Fitting a nanobody to a glutaredoxin family protein

A surface that mixes exposed hydrocarbon with charges of both signs poses a chemical problem: a binder must cover the greasy groups without stripping water from charges that it cannot pair. The site considered here, on a glutaredoxin family protein from Nevskia sp., was such a surface, and much of it lay in loops.

Target sequence: MADTSALTLLSREGCGLCEEFHEAFAAACPDLLPRLTVADVDSRAGWAGRWGKVIPVLIDDHGTLLCETFFDEHRLRAALADGAGR

Starting nanobody: QVQLQESGGGLVQAGGSLRLSCAASGTTFRIRIAGWYRQAPGKERELVAGINSNDRTLYADSVKSRFTISRDNAKNTVYLQMNSLKPEDTAVYYCAADFSEETSELYWGQGTQVTVSS

Co-folded model of the target and the binder:
């Protein structure tokens, strides 16, 4: 069972930018942290091909890009409020 | 050995401007992704501005419209133009950069102090 509003941070072991992104997310958005799953971008061929060279990437459960490279709370919250990033 | 060297910090009056530079050395690779972070005493480090490989930029709300990140690939250098400085901008500013998609390793400079007096 997963919440319908899952947020996925596409990451890879040893990715320093991914670690910084995750820390910033957790600090700014404790309210959203329960919805966050960190996943290996290489665990799915579709993710690896599309996102593997541009992680960190935060996507919703439809695969919509919510935020990339550096965590940006305003960009993320605007995307979620717009309904495209539900 | 990859090194990032910040420069351009100092003491400035409120309302003034400073331009920080972050020059990469010890590598044949260009900066791919870079960010400026700051840490004030007793506070956690925060991202101030970032620039990715496609020159897309991001800014913390507290500095939007006042700060501009840019880069000069020929000099392997990233800049932070800081205008309309306020006492709350006082912090040590750090440059961080990534040079290769394969390693995803983030390199950090040693920091430069910015002090804004009222």
């Amino acid at each position: 069972m997963a919440d319908t509003s899952a947020l996925t941070l596409l990451s890879r072991e040893g990715c320093g930018l991914c670690e910084e992104f995750h820390e910033a997310f957790a600090a700014a958005c404790p309210d959203l942290l329960p919805r966050l799953t960190v996943a290996d971008v290489d665990s799915r061929a579709g993710w690896a091909g599309r996102w593997g060279k541009v992680i960190p990437v935060l996507i919703d459960d439809h695969g919509t890009l919510l935020c990339e490279t550096f965590f940006d709370e305003h960009r993320l919250r605007a995307a979620l409020a717009d309904g495209a990033g539900r | 050995q990859v090194q990032l060297q910040e420069s351009g910090g100092g003491l400035v009056q409120a309302g003034g401007s400073l331009r920080l530079s972050c020059a990469a050395s010890g590598t044949t690779f260009r900066i791919r992704i870079a960010g400026w972070y700051r840490q004030a005493p007793g506070k956690e480090r925060e991202l101030v501005a970032g620039i990715n490989s496609n020159d897309r930029t991001l800014y913390a709300d507290s500095v939007k419209s006042r700060f501009t990140i840019s880069r000069d690939n020929a000099k392997n250098t990233v800049y932070l133009q800081m205008n309309s400085l306020k006492p709350e901008d006082t912090a040590v500013y750090y440059c961080a950069a990534d040079f290769s998609e394969e390693t995803s390793e983030l390199y950090w400079g040693q920091g430069t102090q910015v002090t804004v007096s009222s």

All structures and binding changes described here are a computational model's predictions rather than observations. Residues are numbered sequentially along each chain, not by an antibody scheme. Every mutation was made in the nanobody, whose variable loops are CDR1, CDR2 and CDR3, and each step was compared with the current lead, the best design up to that point. The starting design had no reliable placement on the target.

The first step combined Gly35→Tyr in CDR1 with Arg56→Lys in CDR2, and it ranked worse. One mutation put a large ring where there had been no side chain, while the other kept a positive charge but changed its shape. Neither design could be placed with confidence, so contacts could not explain the result.

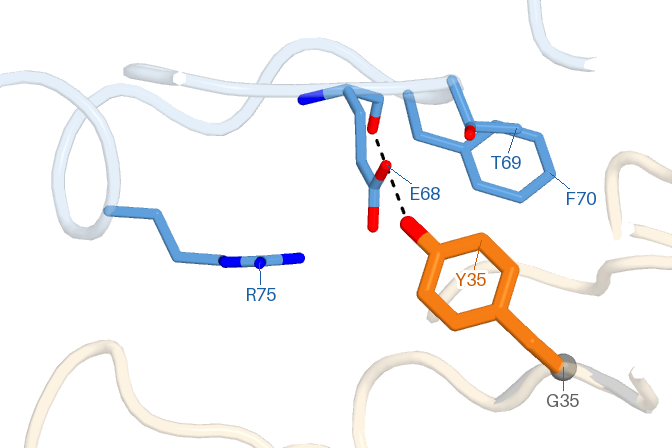
Gly35→Tyr near target Glu68, Thr69, Phe70 and Arg75, with the old binder laid onto the new pose, the old residue gray, the new one orange and the target blue. Dashes in these pictures mark polar contacts in a single prediction; the text follows the consensus of the predictions, so the two can differ.

Ser104→Asp, in CDR3, was predicted to be neutral. It replaced a small hydroxyl group with a negative carboxylate, but the binding geometry remained uncertain and no partner could be assigned to either. The starting design stayed the current lead.

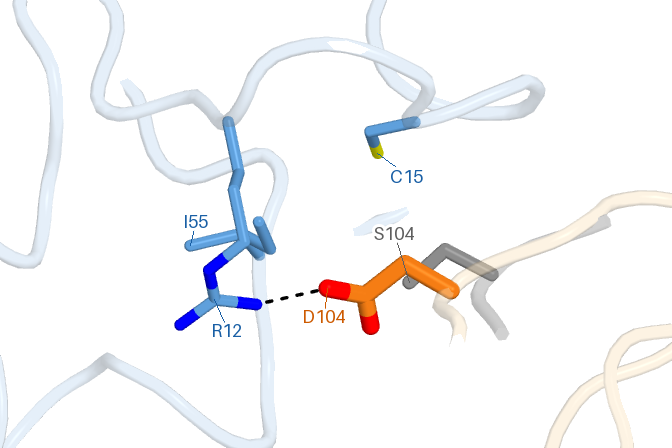
Ser104→Asp with target Arg12, Cys15 and Ile55.

Asn54→Ala, in CDR2, was predicted to improve binding. The nanobody now took up a defined position, although Ala54 itself made no consistent contact with the target. The benefit may have been indirect, perhaps through the conformation of the loop. This mutation was carried forward.

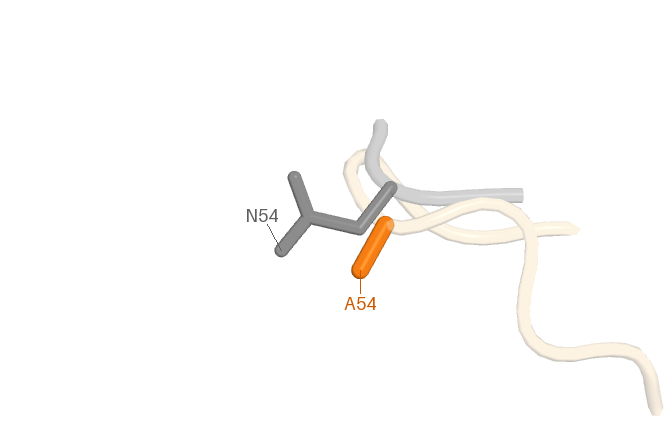
Asn54→Ala, with no target residue near enough to be drawn.

With Asn52→Arg in CDR2 and Leu106→Lys in CDR3, predicted affinity was lower. In the current lead, Asn52 rested against target Thr69, and Leu106 covered target Gly16 and Leu17. With long, charged side chains at both positions, the nanobody no longer had a dependable placement. Either mutation, or both, could have been responsible.

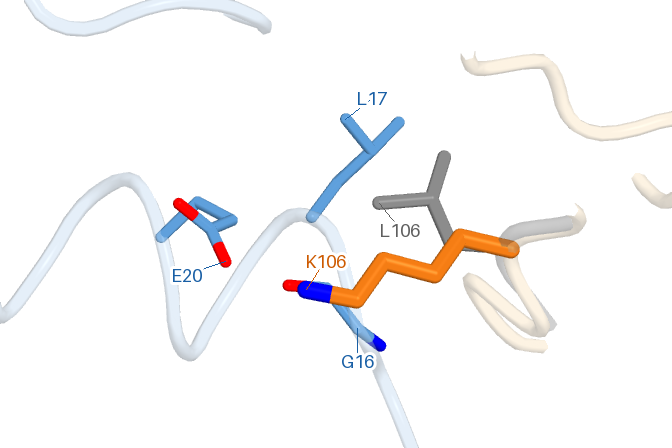
Leu106→Lys near target Gly16, Leu17 and Glu20, with the variant laid onto the earlier design's pose.

Ser104→Asp was then tried on the Ala54 design, where it was predicted to be deleterious. Ser104 had lain against target Cys15, with its backbone hydrogen-bonded to that of target Gly16. The aspartate variant could not be positioned reliably. A carboxylate is costly to remove from water, which may have made it a poor fit for so close an approach.

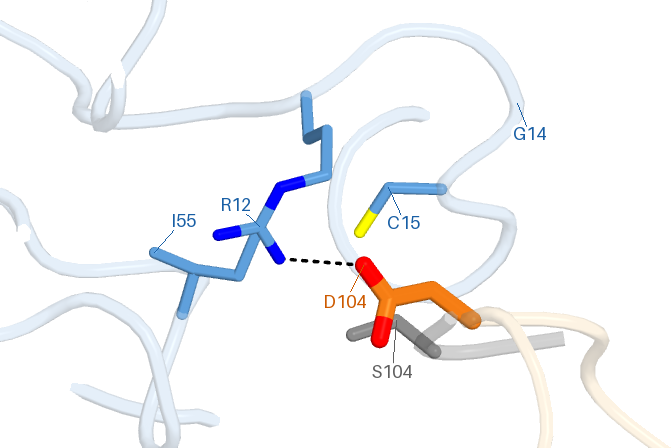
Ser104→Asp beside target Arg12, Gly14, Cys15 and Ile55.

The next step paired Leu58→Val in CDR2 with Asp98→Asn in CDR3 and ranked better. Leu58 had touched target Phe70 and Asp72, and the shorter valine kept the contact with the ring. Asp98 had only grazed target Leu17, whereas asparagine settled against it. Elsewhere, binder Glu101 lost its packing with target Lys53. A neutral amide is plausibly easier to hold beside a leucine than a charge is, but neither mutation was tested alone. Both entered the current lead.

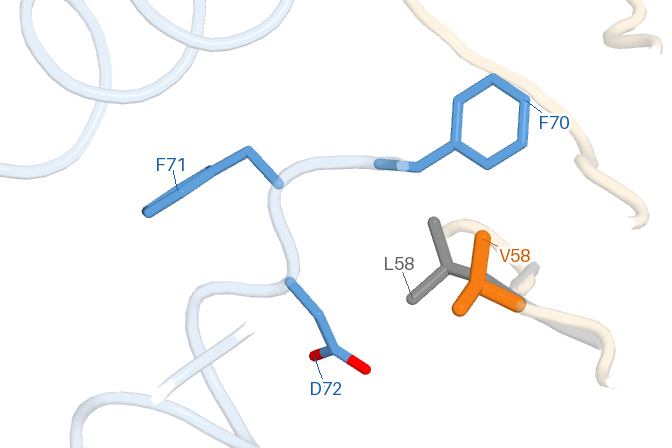
Leu58→Val with target Phe70, Phe71 and Asp72.

On this background, Ser104→Asp was predicted to impair binding. The aspartate stayed against target Cys15 and formed a salt bridge with target Arg12. However, the backbone hydrogen bond to target Gly16 disappeared, as did the contact between binder Asn98 and target Leu17. The new charge pair apparently did not repay the cost of accommodating it, and serine was retained.

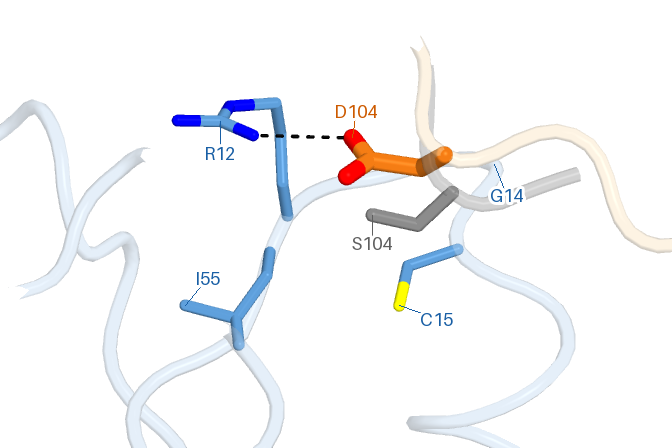
Ser104→Asp among target Arg12, Gly14, Cys15 and Ile55.

Arg56→Asn, in CDR2, lowered the predicted affinity. The arginine had formed a salt bridge with target Glu68 while lying close to the like charge of target Arg75. The short, neutral asparagine removed that repulsion but scarcely reached the glutamate. This suggested that the salt bridge was worth more than the neighbouring positive charge cost.

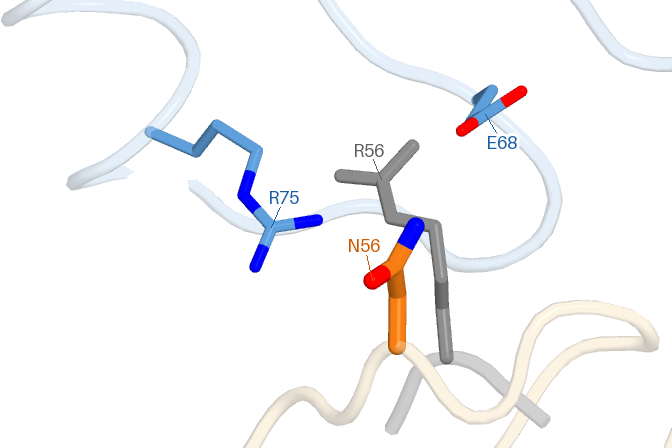
Arg56→Asn with target Glu68 and Arg75.

Ile33→Ala in CDR1 and Ser104→Val in CDR3 were together predicted to be beneficial. Ile33 had contacted target Leu17, Thr69 and Phe70, of which alanine kept only Phe70. Val104 preserved the contact with target Cys15 and the backbone hydrogen bond to target Gly16, and its branched side chain also reached target Arg12, whose hydrocarbon stem can serve as a packing surface.

The effects spread further: binder Arg32 gained a hydrogen bond to the backbone of target Ile55, and binder Asn52 gained one to target Thr69, while binder Asn98 lost its packing against target Leu17. A smaller residue at position 33 may have let the neighbouring loops settle closer, although the credit could not be divided. Both mutations were kept.

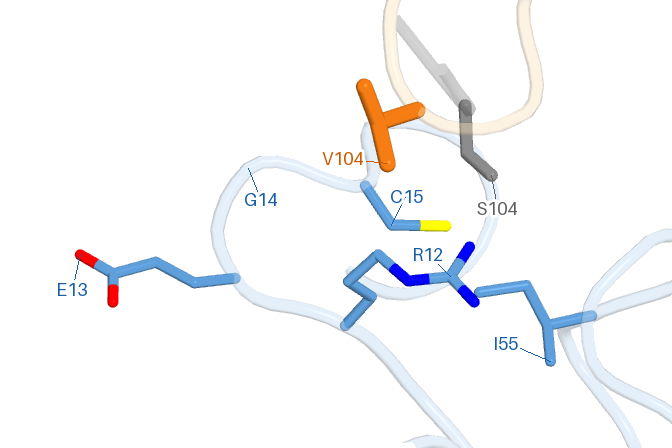
Ser104→Val with target Arg12, Glu13, Gly14, Cys15 and Ile55.

Thr103→Gly with the reversal Val104→Ser, both in CDR3, ranked worse. Thr103 had hydrogen-bonded to target Arg12 and leaned on target Lys53, and glycine held neither contact. Serine kept the interactions with target Cys15 and Gly16 but gave up the packing against Arg12. The loop thus loosened its hold on that arginine at both positions, and glycine may also have made it more flexible.

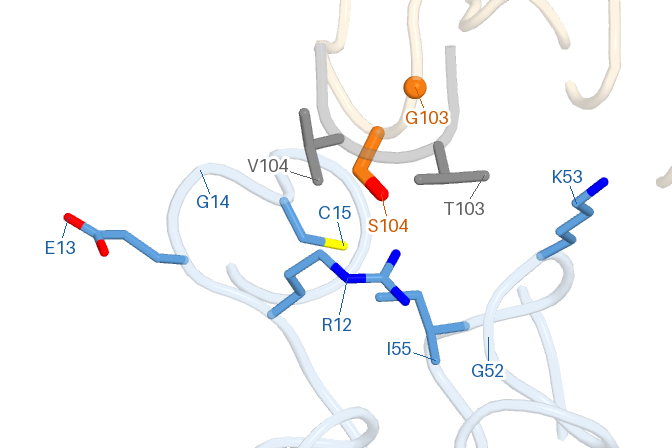
Thr103→Gly and Val104→Ser near target Arg12, Cys15, Lys53 and Ile55.

After Gly50→Lys in CDR2, predicted affinity was far lower. Gly50 had lain at the very edge of contact with target Phe70, and the lysine variant had no trustworthy placement. The glycine probably left room for the target's ring, room that a long, charged side chain would have filled. A residue with little contact can still matter by being small.

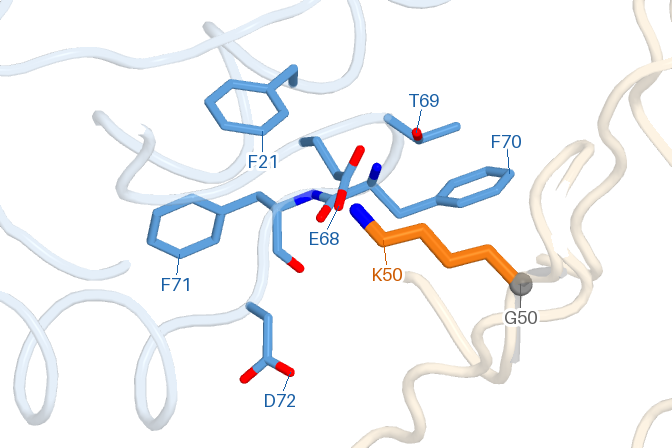
Gly50→Lys near target Phe21, Thr69, Phe70 and Phe71, with the variant laid onto the earlier design's pose.

Arg32→Tyr, in CDR1, was predicted to be deleterious. The arginine's hydrogen bond to the backbone of target Ile55 gave way to one between tyrosine and the backbone of target Lys53, and binder Val104 lost its packing with target Arg12. Arginine is flexible and rich in hydrogen-bond donors, so it may have suited this stretch of backbone better than a rigid phenol did.

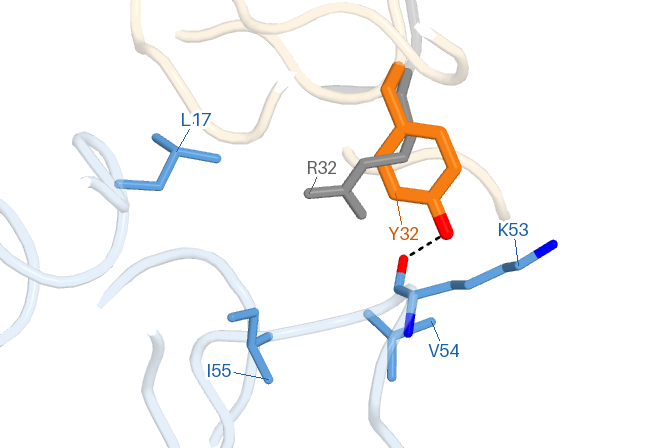
Arg32→Tyr with target Leu17, Lys53, Val54 and Ile55.

Val58→Gln, in CDR2, ranked far worse. In the current lead, the valine lay against both Phe70 and Asp72 of the target. Glutamine still touched Phe70 and added hydrogen bonds to the target backbone at Phe70 and Phe71, but the Asp72 contact went, as did that of binder Val104 with target Arg12. These changes did not readily explain so large a drop. Possibly the amide merely traded bonds to water for bonds to protein, at a spot that favored hydrocarbon.

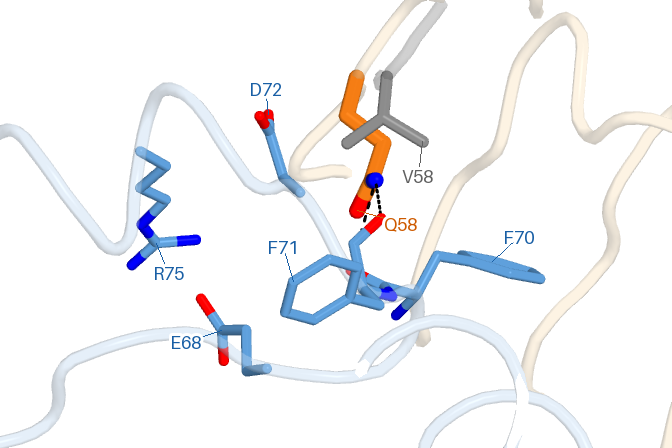
Val58→Gln with target Glu68, Phe70, Phe71, Asp72 and Arg75.

Asn52→Leu, in the same loop, was predicted to impair binding. Asparagine had both nestled against target Thr69 and hydrogen-bonded to it. Leucine, similar in shape but nonpolar, only brushed target Glu68 and Thr69, and binder Arg56 lost its packing with target Arg75. Here the amide seemed to earn its place by having a well-positioned partner.

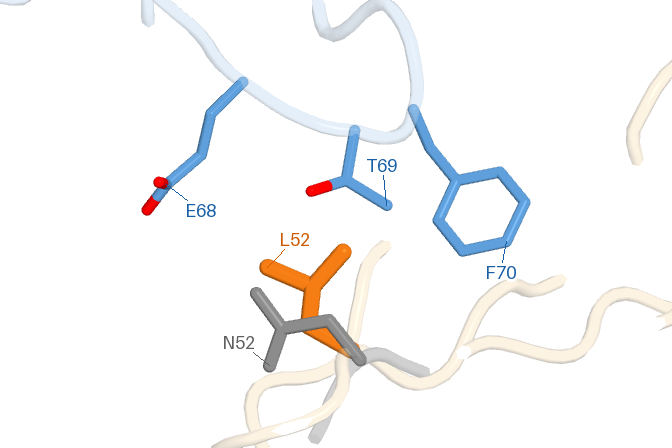
Asn52→Leu with target Glu68, Thr69 and Phe70.

Ile51→Ser, also in CDR2, gave a lower predicted affinity. Both residues made only glancing contact with target Phe70, so direct contacts offered no explanation. Binder Arg32, however, lost its hydrogen bond to the backbone of target Ile55. The isoleucine may have supported the loops from within the nanobody, and it stayed in the current lead.

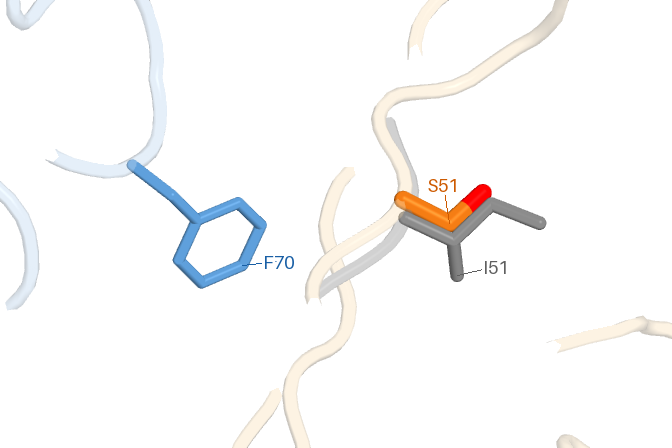
Ile51→Ser with target Phe70.

The charge reversal Glu105→Arg, in CDR3, ranked better. The glutamate had no persistent target contact, and the arginine only skimmed target Gly14, which hardly accounted for the gain. A longer-range attraction to the target, which is acidic overall, was one possibility. Arg105 was carried forward.

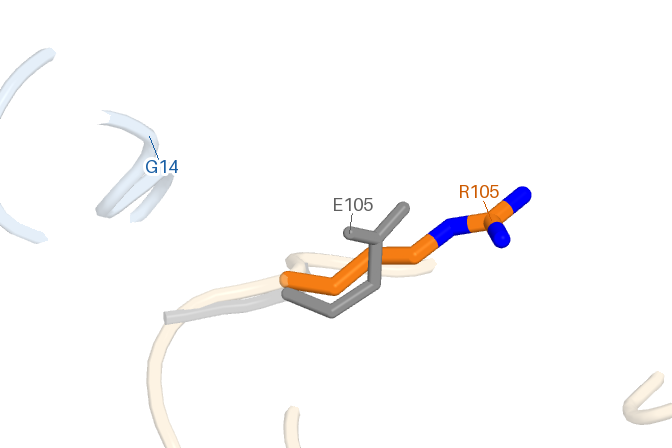
Glu105→Arg with target Gly14.

With Leu106→Arg, at the adjacent CDR3 position, predicted affinity was higher. Leucine had covered target Gly16 and Leu17. Arginine kept the Leu17 contact and added a salt bridge to target Glu20 on the same helix, a natural use of a hydrocarbon stem with a charged tip. Binder Tyr37, in the framework, gained a hydrogen bond to that glutamate, and binder Arg32 came to rest against target Val54. In exchange, binder Arg45 lost its own salt bridge to Glu20, and binder Asp61 lost its hydrogen bond and packing with target His74.

Arg106 joined the current lead. The earlier step containing Leu106→Lys had therefore been a poor guide to positive charge at this position, since it involved another side chain, another background and a second mutation.

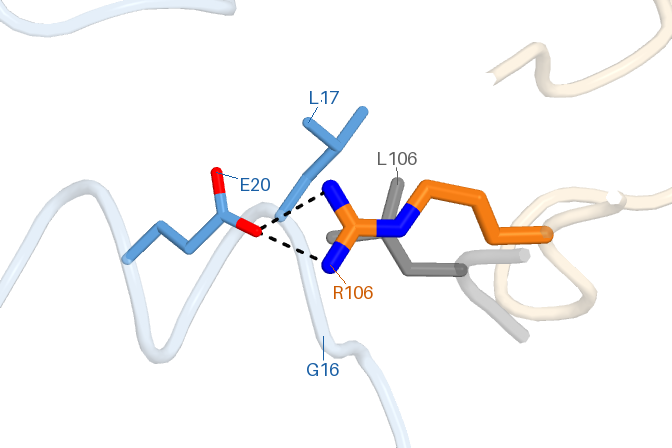
Leu106→Arg with target Gly16, Leu17 and Glu20.

Thr103→Ile, in CDR3, was predicted to be neutral. Isoleucine gave up the hydrogen bond to target Arg12, stayed against target Lys53 and reached target Ile55, while binder Arg32 lost its packing with target Val54. The added nonpolar contact appeared roughly to balance the losses, and threonine was retained.

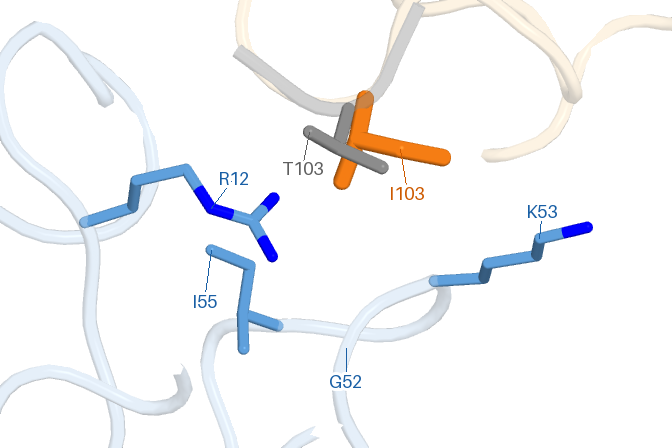
Thr103→Ile with target Arg12, Gly52, Lys53 and Ile55.

The best design overall carried Ile33→Ala, Asn54→Ala, Leu58→Val, Asp98→Asn, Ser104→Val, Glu105→Arg and Leu106→Arg. It ranked far better than the start, and its interface was predicted with confidence.

Final sequence: QVQLQESGGGLVQAGGSLRLSCAASGTTFRIRAAGWYRQAPGKERELVAGINSADRTVYADSVKSRFTISRDNAKNTVYLQMNSLKPEDTAVYYCAANFSEETVRRYWGQGTQVTVSS

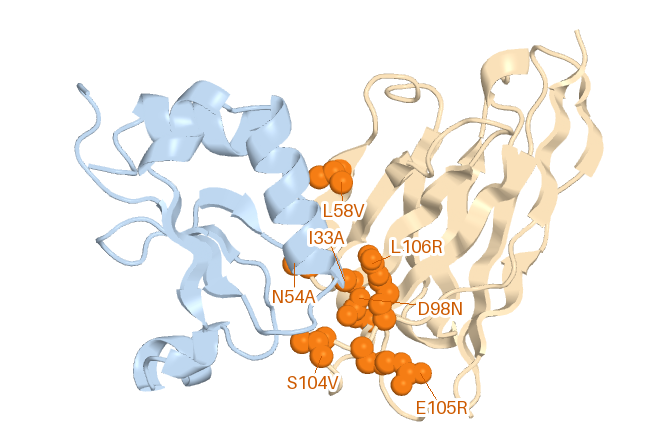
The whole final complex, with the target pale blue, the binder pale orange and the side chains that differ from the start as orange spheres.

The predictions favored a binder that met the target's exposed Phe70 with nonpolar side chains, Val58 and the framework's Leu47, and kept glycine at position 50. They favored arginine at binder positions 32, 56 and 106, facing respectively the target backbone at Lys53 and Ile55, target Glu68, and target Leu17 and Glu20, the last also held by binder Tyr37. A small amide suited binder position 52 opposite target Thr69. In the final CDR3, Asn98 lay against target Leu17, Glu101 paired with target Lys53, and a compact, uncharged Val104 fitted against target Arg12, Gly14 and Cys15. Binder position 103 accepted either threonine or isoleucine, and Ile51, Ala54 and Arg105 were preferred despite little or no direct contact.

The predictions most strongly disfavored lysine at binder position 50 and glutamine at 58, and they also went against tyrosine at 32, serine at 51, leucine at 52, asparagine at 56 and, once the binder had a defined position, aspartate at 104. A new salt bridge or hydrogen bond was not enough in itself, and had to be weighed against the packing and backbone contacts it displaced.